The target was Activator of Hsp90 ATPase homologue 1/2-like C-terminal domain-containing protein.

Target sequence: MATEITIGATVNAPVEVVWEYWTGPEHITQWNSASPDWHTTKAENDLRAGGKFLSRMEAKDGSFGFDFGGVYDEVIPNKLISYTLGDGRKAKITFTDEDEETQITTVFDAENQNSIEMQKSGWQAILDNFKKYTEAN

Starting minibinder sequence: SLSPEEQAALNAEFRELKKVIIGLAEALLEEMDPDDPDYEDIRRARRWMKEHQENDEVSAFFLMEFAMAAQLLLAEVRAANQ

Predicted structure:
Amino acid sequence: MATEITIGATVNAPVEVVWEYWTGPEHITQWNSASPDWHTTKAENDLRAGGKFLSRMEAKDGSFGFDFGGVYDEVIPNKLISYTLGDGRKAKITFTDEDEETQITTVFDAENQNSIEMQKSGWQAILDNFKKYTEAN
Amino acid sequence: SLSPEEQAALNAEFRELKKVIIGLAEALLEEMDPDDPDYEDIRRARRWMKEHQENDEVSAFFLMEFAMAAQLLLAEVRAANQ
């Protein structure tokens, strides 16, 4: 059985805004950059069950990159996204409507290469950057 | 928010992950076709990891997911070479 890691954030925006910013490729390339050293230069998003997503992640100096992607398992607008990564790890993101705020909860499968704390820290930093981006726009 | 001790432990883990990535890259460069479209990304990644080995401000997500992608690629290369 895979160990699951849970992260979360409360975003000061209505759920429809949060959904648009989470799923729109023009937004993904803005917030999916949780470090001064790397950024997402391109995002493709076929947002439906069985659809694929792909983000090109590159070092900001342009020296190298790789593709991060997966296949959506379930998409319920404004409520839920789940997907399976290329290595088989699963993630589920729940959006809970709290009127002018949205609670985001992500549960994802841990991989066995890195510590639970490192994995949680890395995924939470991206979620925090999403919160910051969404609340600033 | 992490304590200074927790942050120091994470920083040490990042440095070890960069060494793991360097090893994966060295194996890939030795075993993959130099004309493979991923070859230059791997070669440049190895250089980048060496240059940034002591940089504690590098994003864990990028490093972790690159390492997973590199591991999958190495497995594919080895299977193809059998």
């Amino acid at each position: 059985m895979a160990t699951e890691i849970t992260i979360g954030a409360t975003v000061n925006a209505p759920v429809e805004v949060v959904w648009e910013y989470w799923t729109g490729p023009e937004h993904i390339t803005q917030w999916n950059s949780a470090s001064p050293d790397w950024h997402t230069t391109k995002a493709e998003n076929d947002l439906r069950a069985g659809g694929k997503f792909l983000s090109r992640m590159e070092a900001k100096d342009g020296s190298f990159g790789f593709d991060f992607g997966g296949v959506y398992d379930e998409v319920i607008p404004n409520k839920l996204i789940s997907y399976t990564l290329g290595d088989g790890r699963k993630a589920k993101i729940t959006f809970t409507d709290e009127d002018e705020e949205t609670q985001i909860t992500t549960v994802f499968d841990a991989e066995n290469q890195n510590s639970i704390e490192m994995q949680k820290s890395g995924w939470q930093a991206i979620l925090d950057n999403f919160k910051k981006y969404t609340e600033a726009n | 928010s992490l304590s200074p001790e927790e942050q120091a432990a994470l920083n040490a883990e990042f440095r070890e992950l960069k060494k793991v990535i360097i090893g994966l890259a060295e194996a890939l460069l030795e075993e993959m076709d130099p004309d493979d479209p991923d070859y230059e990304d791997i070669r440049r990644a190895r250089r980048w990891m060496k240059e940034h080995q002591e940089n504690d401000e590098v994003s864990a997500f990028f490093l972790m997911e690159f390492a997973m992608a590199a591991q999958l690629l190495l497995a594919e290369v080895r299977a193809a070479n059998q």

All structures and binding effects described here were computed, not measured.

## Mutant 1: F62E and E65L

F62E replaced a ring lying against target Trp38, Met57, Glu58, Phe64 and Phe66. E65L replaced a glutamate that touched target Phe66 and Phe68 and formed a salt bridge with Arg89, close to the like-charged Asp87. Predicted binding strength was lower than for the starting design, which remained the incumbent.

Glu62 touched target Trp38 and hydrogen-bonded to the backbone of Ala34 and Ser35, while Leu65 met target Met57, Phe66 and Phe68. The new contacts probably could not repay the lost aromatic packing, although the edits were not separated.

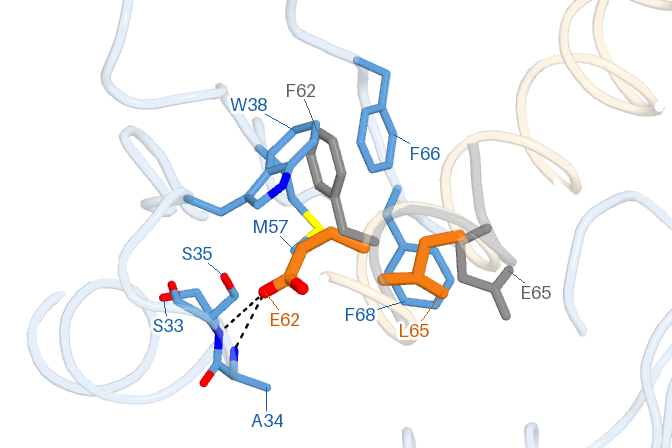
F62E and E65L, with old side chains gray, new ones orange and target residues, including Trp38, Met57 and Phe66, blue. Each close-up shows one of several predicted models, with close polar atoms joined by dashes; the description keeps to bonds found in a majority of the models.

## Mutant 2: D41L and A45W

D41L removed a salt bridge to target Arg56 and a hydrogen bond to the Gly65 backbone, and A45W enlarged an alanine resting on target Phe64. With these edits, the modelled association deteriorated sharply.

Both new side chains touched target Phe64, while binder Phe62 lost hold of it and of Glu58. Lost polar anchoring, crowding or both may have been responsible.

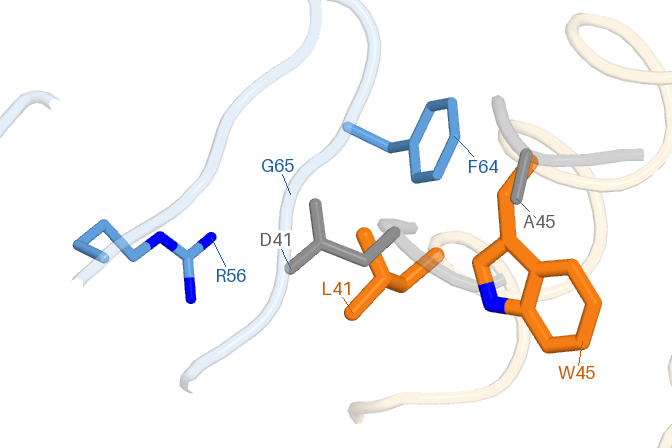
D41L and A45W beside target Arg56, Phe64 and Gly65.

## Mutant 3: L17V

L17V shortened a first-helix leucine that only grazed target Asn114 and Met118. The mutant was predicted to bind more loosely than the incumbent.

Val17 settled against target Met118, but binder Leu10 lost target Glu117, and binder Glu65 and Met68 drew away from target Asp87. These small shifts did not clearly explain the result.

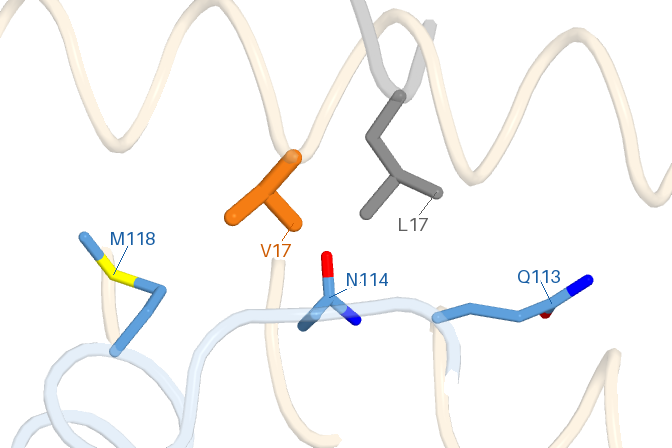
L17V with target Gln113, Asn114 and Met118.

## Mutant 4: L72Y

L72Y put an aromatic ring where a third-helix leucine leaned on target Asp87. With it in place, computed binding stayed about level, and the edit was not kept.

Tyr72 retained the Asp87 contact, while binder Met68 lost its own. The site apparently had room for a ring but offered it little.

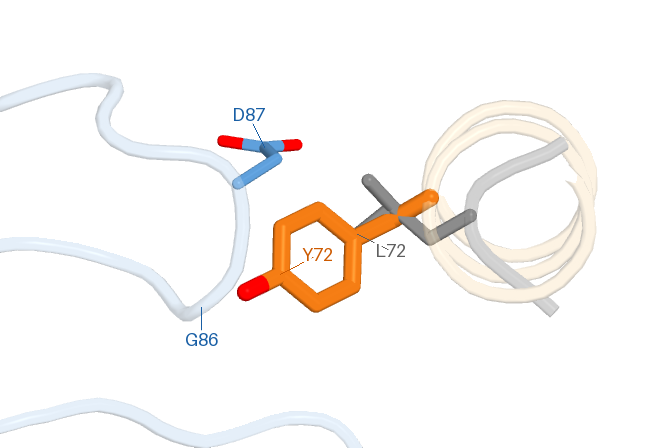
L72Y next to target Gly86 and Asp87.

## Mutant 5: E13Y

E13Y replaced a first-helix glutamate that hydrogen-bonded to the backbone and side chain of target Ser115 and touched Met118. The edit made the binder a far looser predicted partner.

No reliable bound arrangement emerged. A carboxylate can accept hydrogen bonds from a backbone amide and a hydroxyl at once, a geometry that tyrosine probably could not reproduce.

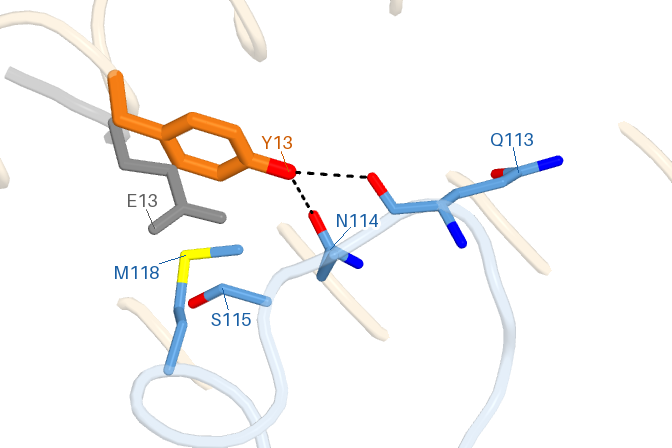
E13Y near target Gln113, Asn114, Ser115 and Met118.

## Mutant 6: F66I

F66I removed a ring on the binder's third helix that lay against target Phe64 and the target's own Phe66. Given this edit, the binder was expected to bind worse.

Ile66 kept both partners and reached target Trp38. However, binder Phe62 lost target Glu58 and Phe64, and binder Asp41 lost its bond to target Gly65. Isoleucine branches close to the backbone, a shape that may have unsettled the neighbouring packing.

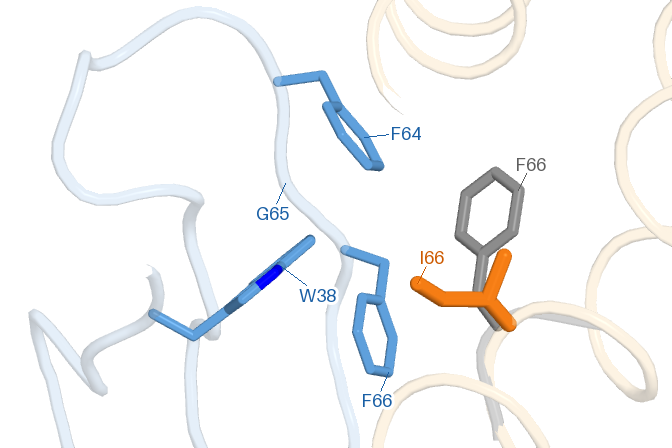
F66I among target Trp38, Phe64, Gly65 and Phe66.

## Mutant 7: E13L

E13L placed a hydrocarbon side chain where the glutamate had bonded to target Ser115 and touched Met118. Predicted binding strength was far below the incumbent's.

The binder could not be placed with confidence. Leucine's side chain cannot form hydrogen bonds, so this result and the tyrosine one suggested that Ser115 needed a well-placed acceptor more than hydrophobic bulk.

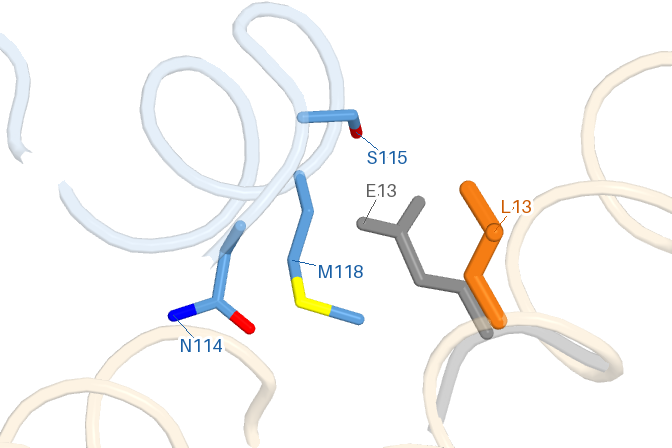
E13L laid onto the earlier design's pose, with target Asn114, Ser115 and Met118.

## Mutant 8: E65W

E65W replaced the glutamate that touched target Phe66 and Phe68 and paired with Arg89. The modelled association deteriorated.

Trp65 kept the aromatic contacts and added target Leu85 and Trp123, but the salt bridge disappeared. Binder Phe61 also lost target Phe68, and binder Phe62 lost target Met57. The bulky indole probably made its contacts at its neighbours' expense.

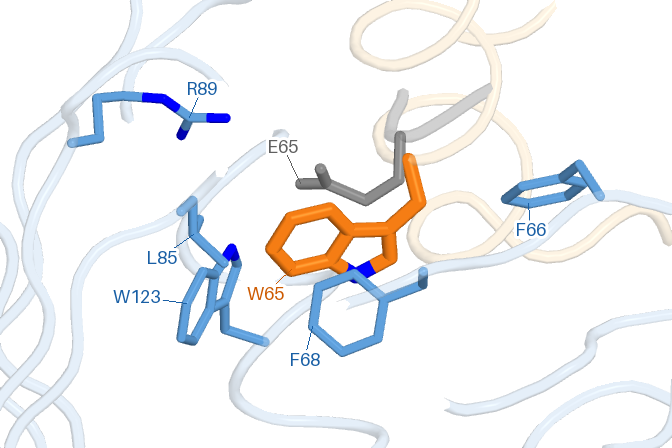
E65W with target Phe66, Phe68, Leu85, Arg89 and Trp123.

## Mutant 9: V20L and S59T

V20L lengthened a valine that brushed target Gln113. S59T altered a loop serine that hydrogen-bonded to target Trp38 and, through its backbone, to Ser35. The mutant was predicted to be on par with the incumbent and was set aside.

Leu20 met target Gln113 more fully, while Thr59 traded those bonds for packing against target Ala34 and Ser35. Gains and losses may have cancelled.

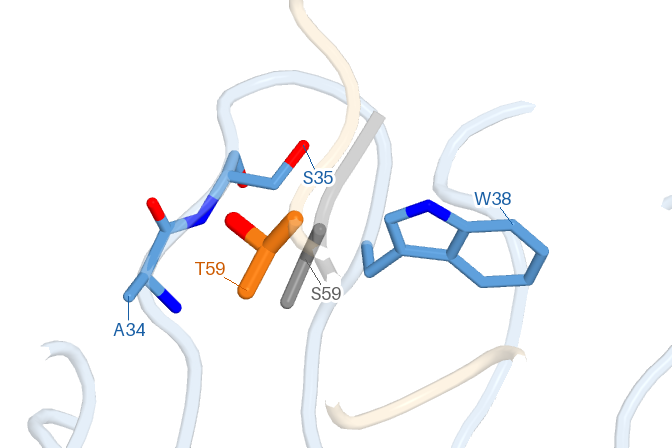
S59T beside target Ala34, Ser35 and Trp38.

## Mutant 10: R44G and A45T

In the second helix, R44G removed an arginine touching target Ser63, and A45T enlarged the alanine against target Phe64. With both in place, computed binding stayed roughly level, so neither was kept.

Gly44 only skimmed the target, and Thr45 retained the Phe64 contact. The arginine seemed dispensable, and position 45 appeared to tolerate a modest increase in size.

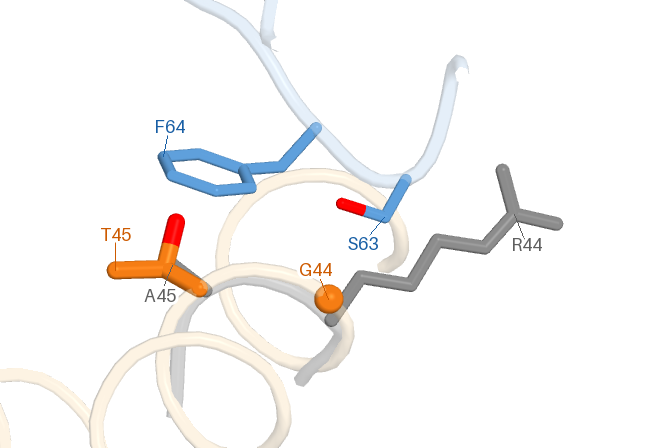
R44G and A45T with target Ser63 and Phe64.

## Mutant 11: A60T

A60T changed a third-helix alanine in faint contact with target Met118 and Gly122. The binder was predicted to be an essentially unchanged partner, and the incumbent stayed.

Thr60 only grazed those residues and target Ser121, while binder Asp41 lost its bond to target Gly65. The threonine probably sat too peripherally to matter.

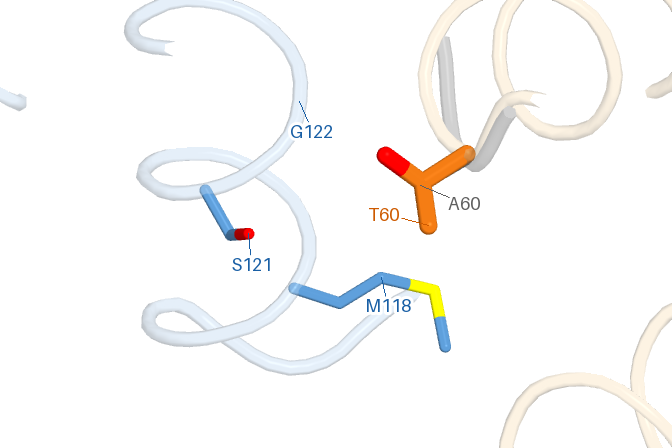
A60T near target Met118, Ser121 and Gly122.

## Mutant 12: L17V and F66L

L17V again trimmed the leucine near target Asn114 and Met118, while F66L replaced the ring against target Phe64 and Phe66. Given both edits, the binder was expected to bind much as before, and neither was carried forward.

Val17 touched target Met118, and Leu66 kept both aromatic partners. Leucine may have mimicked phenylalanine's shape better than isoleucine did, but the contacts did not explain why the cost of L17V alone vanished here.

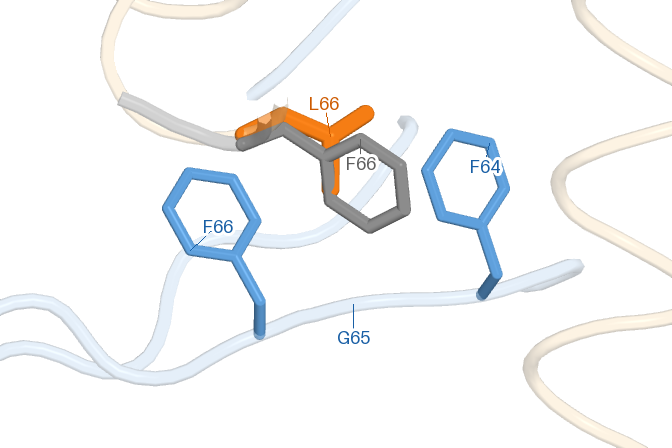
F66L against target Phe64, Gly65 and Phe66.

## Mutant 13: F62S and E65L

F62S removed the ring nestled among target Trp38, Met57, Glu58, Phe64 and Phe66, and E65L removed the charge paired with target Arg89. The mutant was predicted to be far looser than the incumbent.

No dependable complex was obtained. Mutant 1 also carried Leu65 and suffered less, so serine seemed even poorer than glutamate at position 62, perhaps because it left more space unfilled.

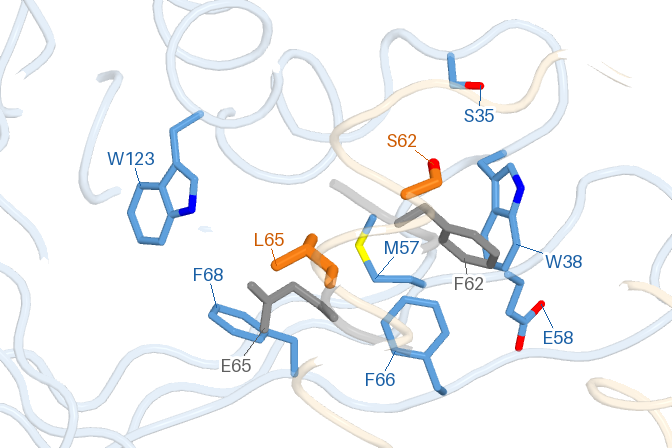
F62S and E65L with target residues including Trp38, Met57, Phe66 and Phe68.

## Mutant 14: W48N

W48N exchanged a second-helix tryptophan lying on target Phe64 for a small polar residue. The modelled association deteriorated severely.

The binder's position became too uncertain to assign contacts. The broad indole had probably helped bury target Phe64, which a short amide could not do.

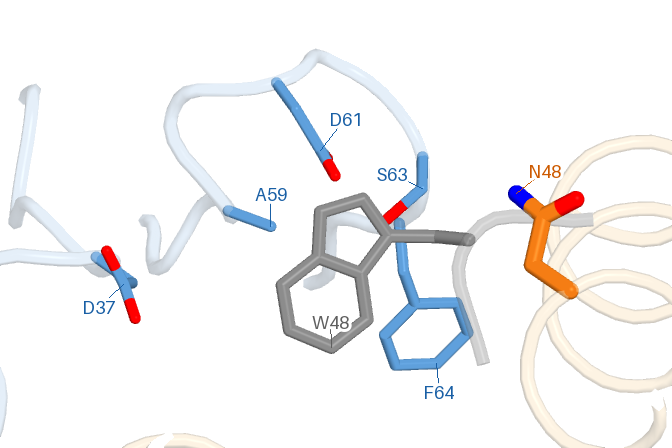
W48N near target Asp37, Ala59, Asp61, Ser63 and Phe64.

## Mutant 15: E6F

E6F changed a first-helix glutamate that had no lasting contact with the target. With it in place, computed binding stayed about level, and the edit was dropped.

Phe6 reached target Glu117, but a ring against a charged residue at the rim presumably added little.

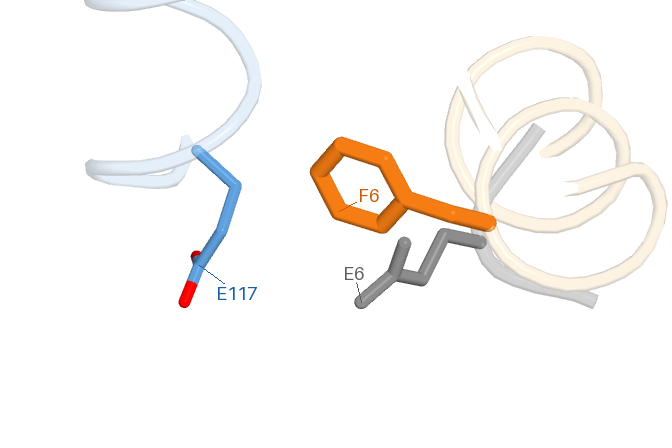
E6F beside target Glu117.

## Mutant 16: R44G and E65A

R44G removed the arginine on target Ser63, and E65A cut back the glutamate lying among target Phe66, Phe68, Asp87 and Arg89. Together they made the binder a tighter predicted partner, and this mutant became the incumbent.

Gly44 made only faint contact. Ala65 still touched both target rings, and binder Met68 now reached target Phe68 too. Removing a charge from beside the rings and Asp87, without adding tryptophan's bulk, may have outweighed the lost salt bridge. The level result of mutant 10 pointed toward E65A, although neither edit was tested alone.

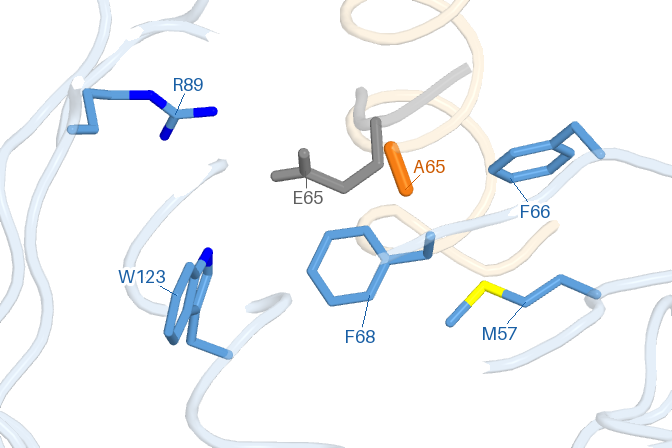
E65A with target Met57, Phe66, Phe68, Arg89 and Trp123.

## Mutant 17: F66W and L72R

On the new incumbent, F66W enlarged the ring against target Phe64 and Phe66, and L72R replaced a leucine touching target Gly86 and Asp87. Given these edits, the binder was expected to bind worse.

Both positions kept their partners, and Arg72 added a hydrogen bond to the target's Gly86 backbone. However, binder Asp41 lost target Gly65, and binder Met68 lost target Phe68. Either larger side chain could have shifted the fit.

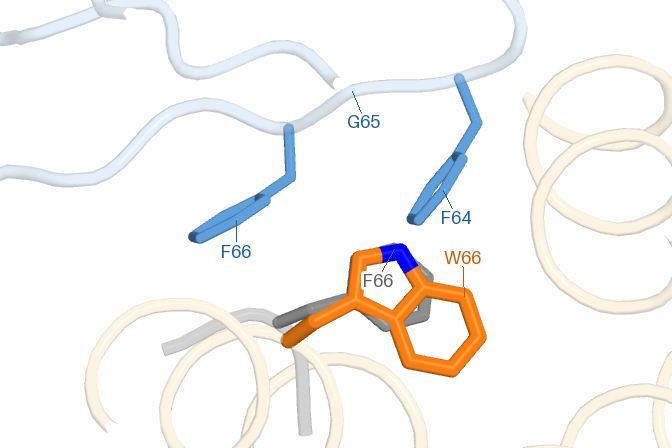
F66W against target Phe64, Gly65 and Phe66.

## Mutant 18: F14K

F14K replaced a first-helix phenylalanine resting on target Met118. Predicted binding strength was higher than for the incumbent, and the edit was carried forward with R44G and E65A.

Lys14 scarcely reached target Met118, while binder Ala60 now packed against it. Removing the ring may have let the methionine settle closer to the third helix, and lysine may have suited a partly exposed site.

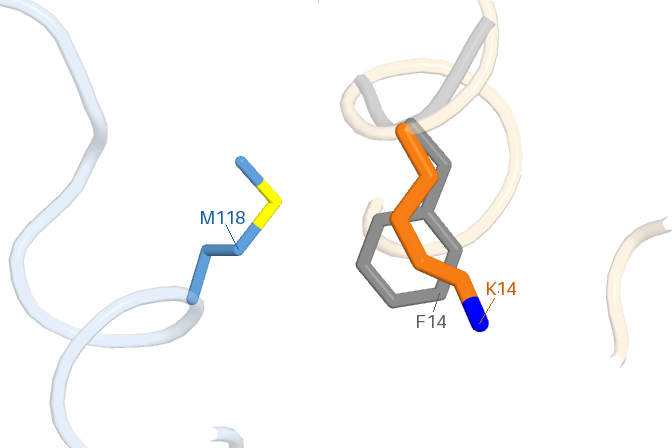
F14K beside target Met118.

## Mutant 19: L2I and F66N

L2I altered a loop residue with no persistent target contact, and F66N put an amide in place of the ring against target Phe64 and Phe66. The mutant was predicted to be far looser than the incumbent.

No trustworthy bound structure emerged. Lost hydrophobic packing at binder position 66 was the likelier cause, though the edits were not separated.

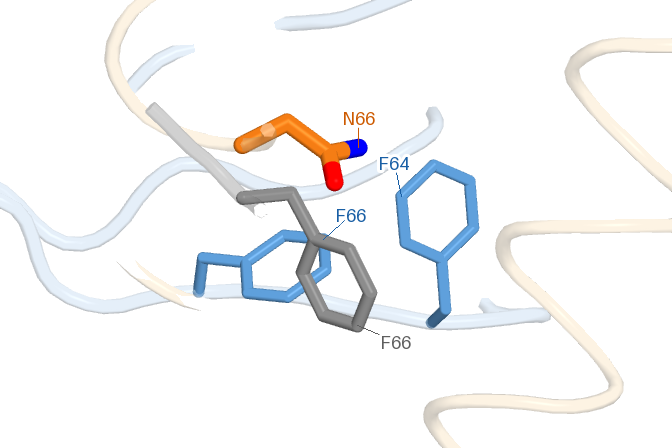
F66N with target Phe64 and Phe66.

## The final design and what the predictions favored

The best design overall was mutant 18, carrying F14K, R44G and E65A. It was predicted to bind far better than the start, with a confidently modelled interface.

Final sequence: SLSPEEQAALNAEKRELKKVIIGLAEALLEEMDPDDPDYEDIRGARRWMKEHQENDEVSAFFLMAFAMAAQLLLAEVRAANQ

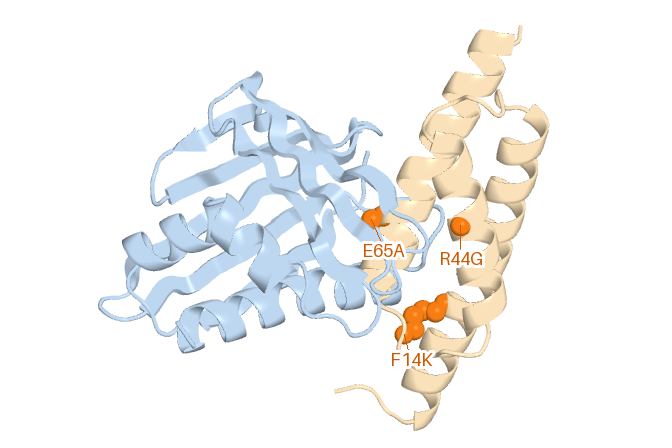
The whole final complex, with the target pale blue, the binder pale orange and the side chains that differ from the start as orange spheres.

The predictions favored a hydrophobic face over the target's aromatic patch. Binder Phe61 lay among target Trp38, Met57, Phe68, Trp123 and Ile126, while binder Trp48, Phe62 and Phe66 gathered around target Phe64. Positions 48 and 62 did best with their aromatic rings, and position 66 with phenylalanine or possibly leucine. Small residues appeared to suit positions 45 and 65.

Around this core, the predictions favored binder Glu13 bonded to target Ser115, lysine over phenylalanine at position 14 and, less certainly, binder Asp41 paired with target Arg56. Larger side chains at positions 6, 20, 60 and 72 brought no evident gain. The changes to avoid were replacing Glu13 with a hydrophobic residue, putting polar residues in place of the core rings, and adding bulk that disturbed neighbouring contacts.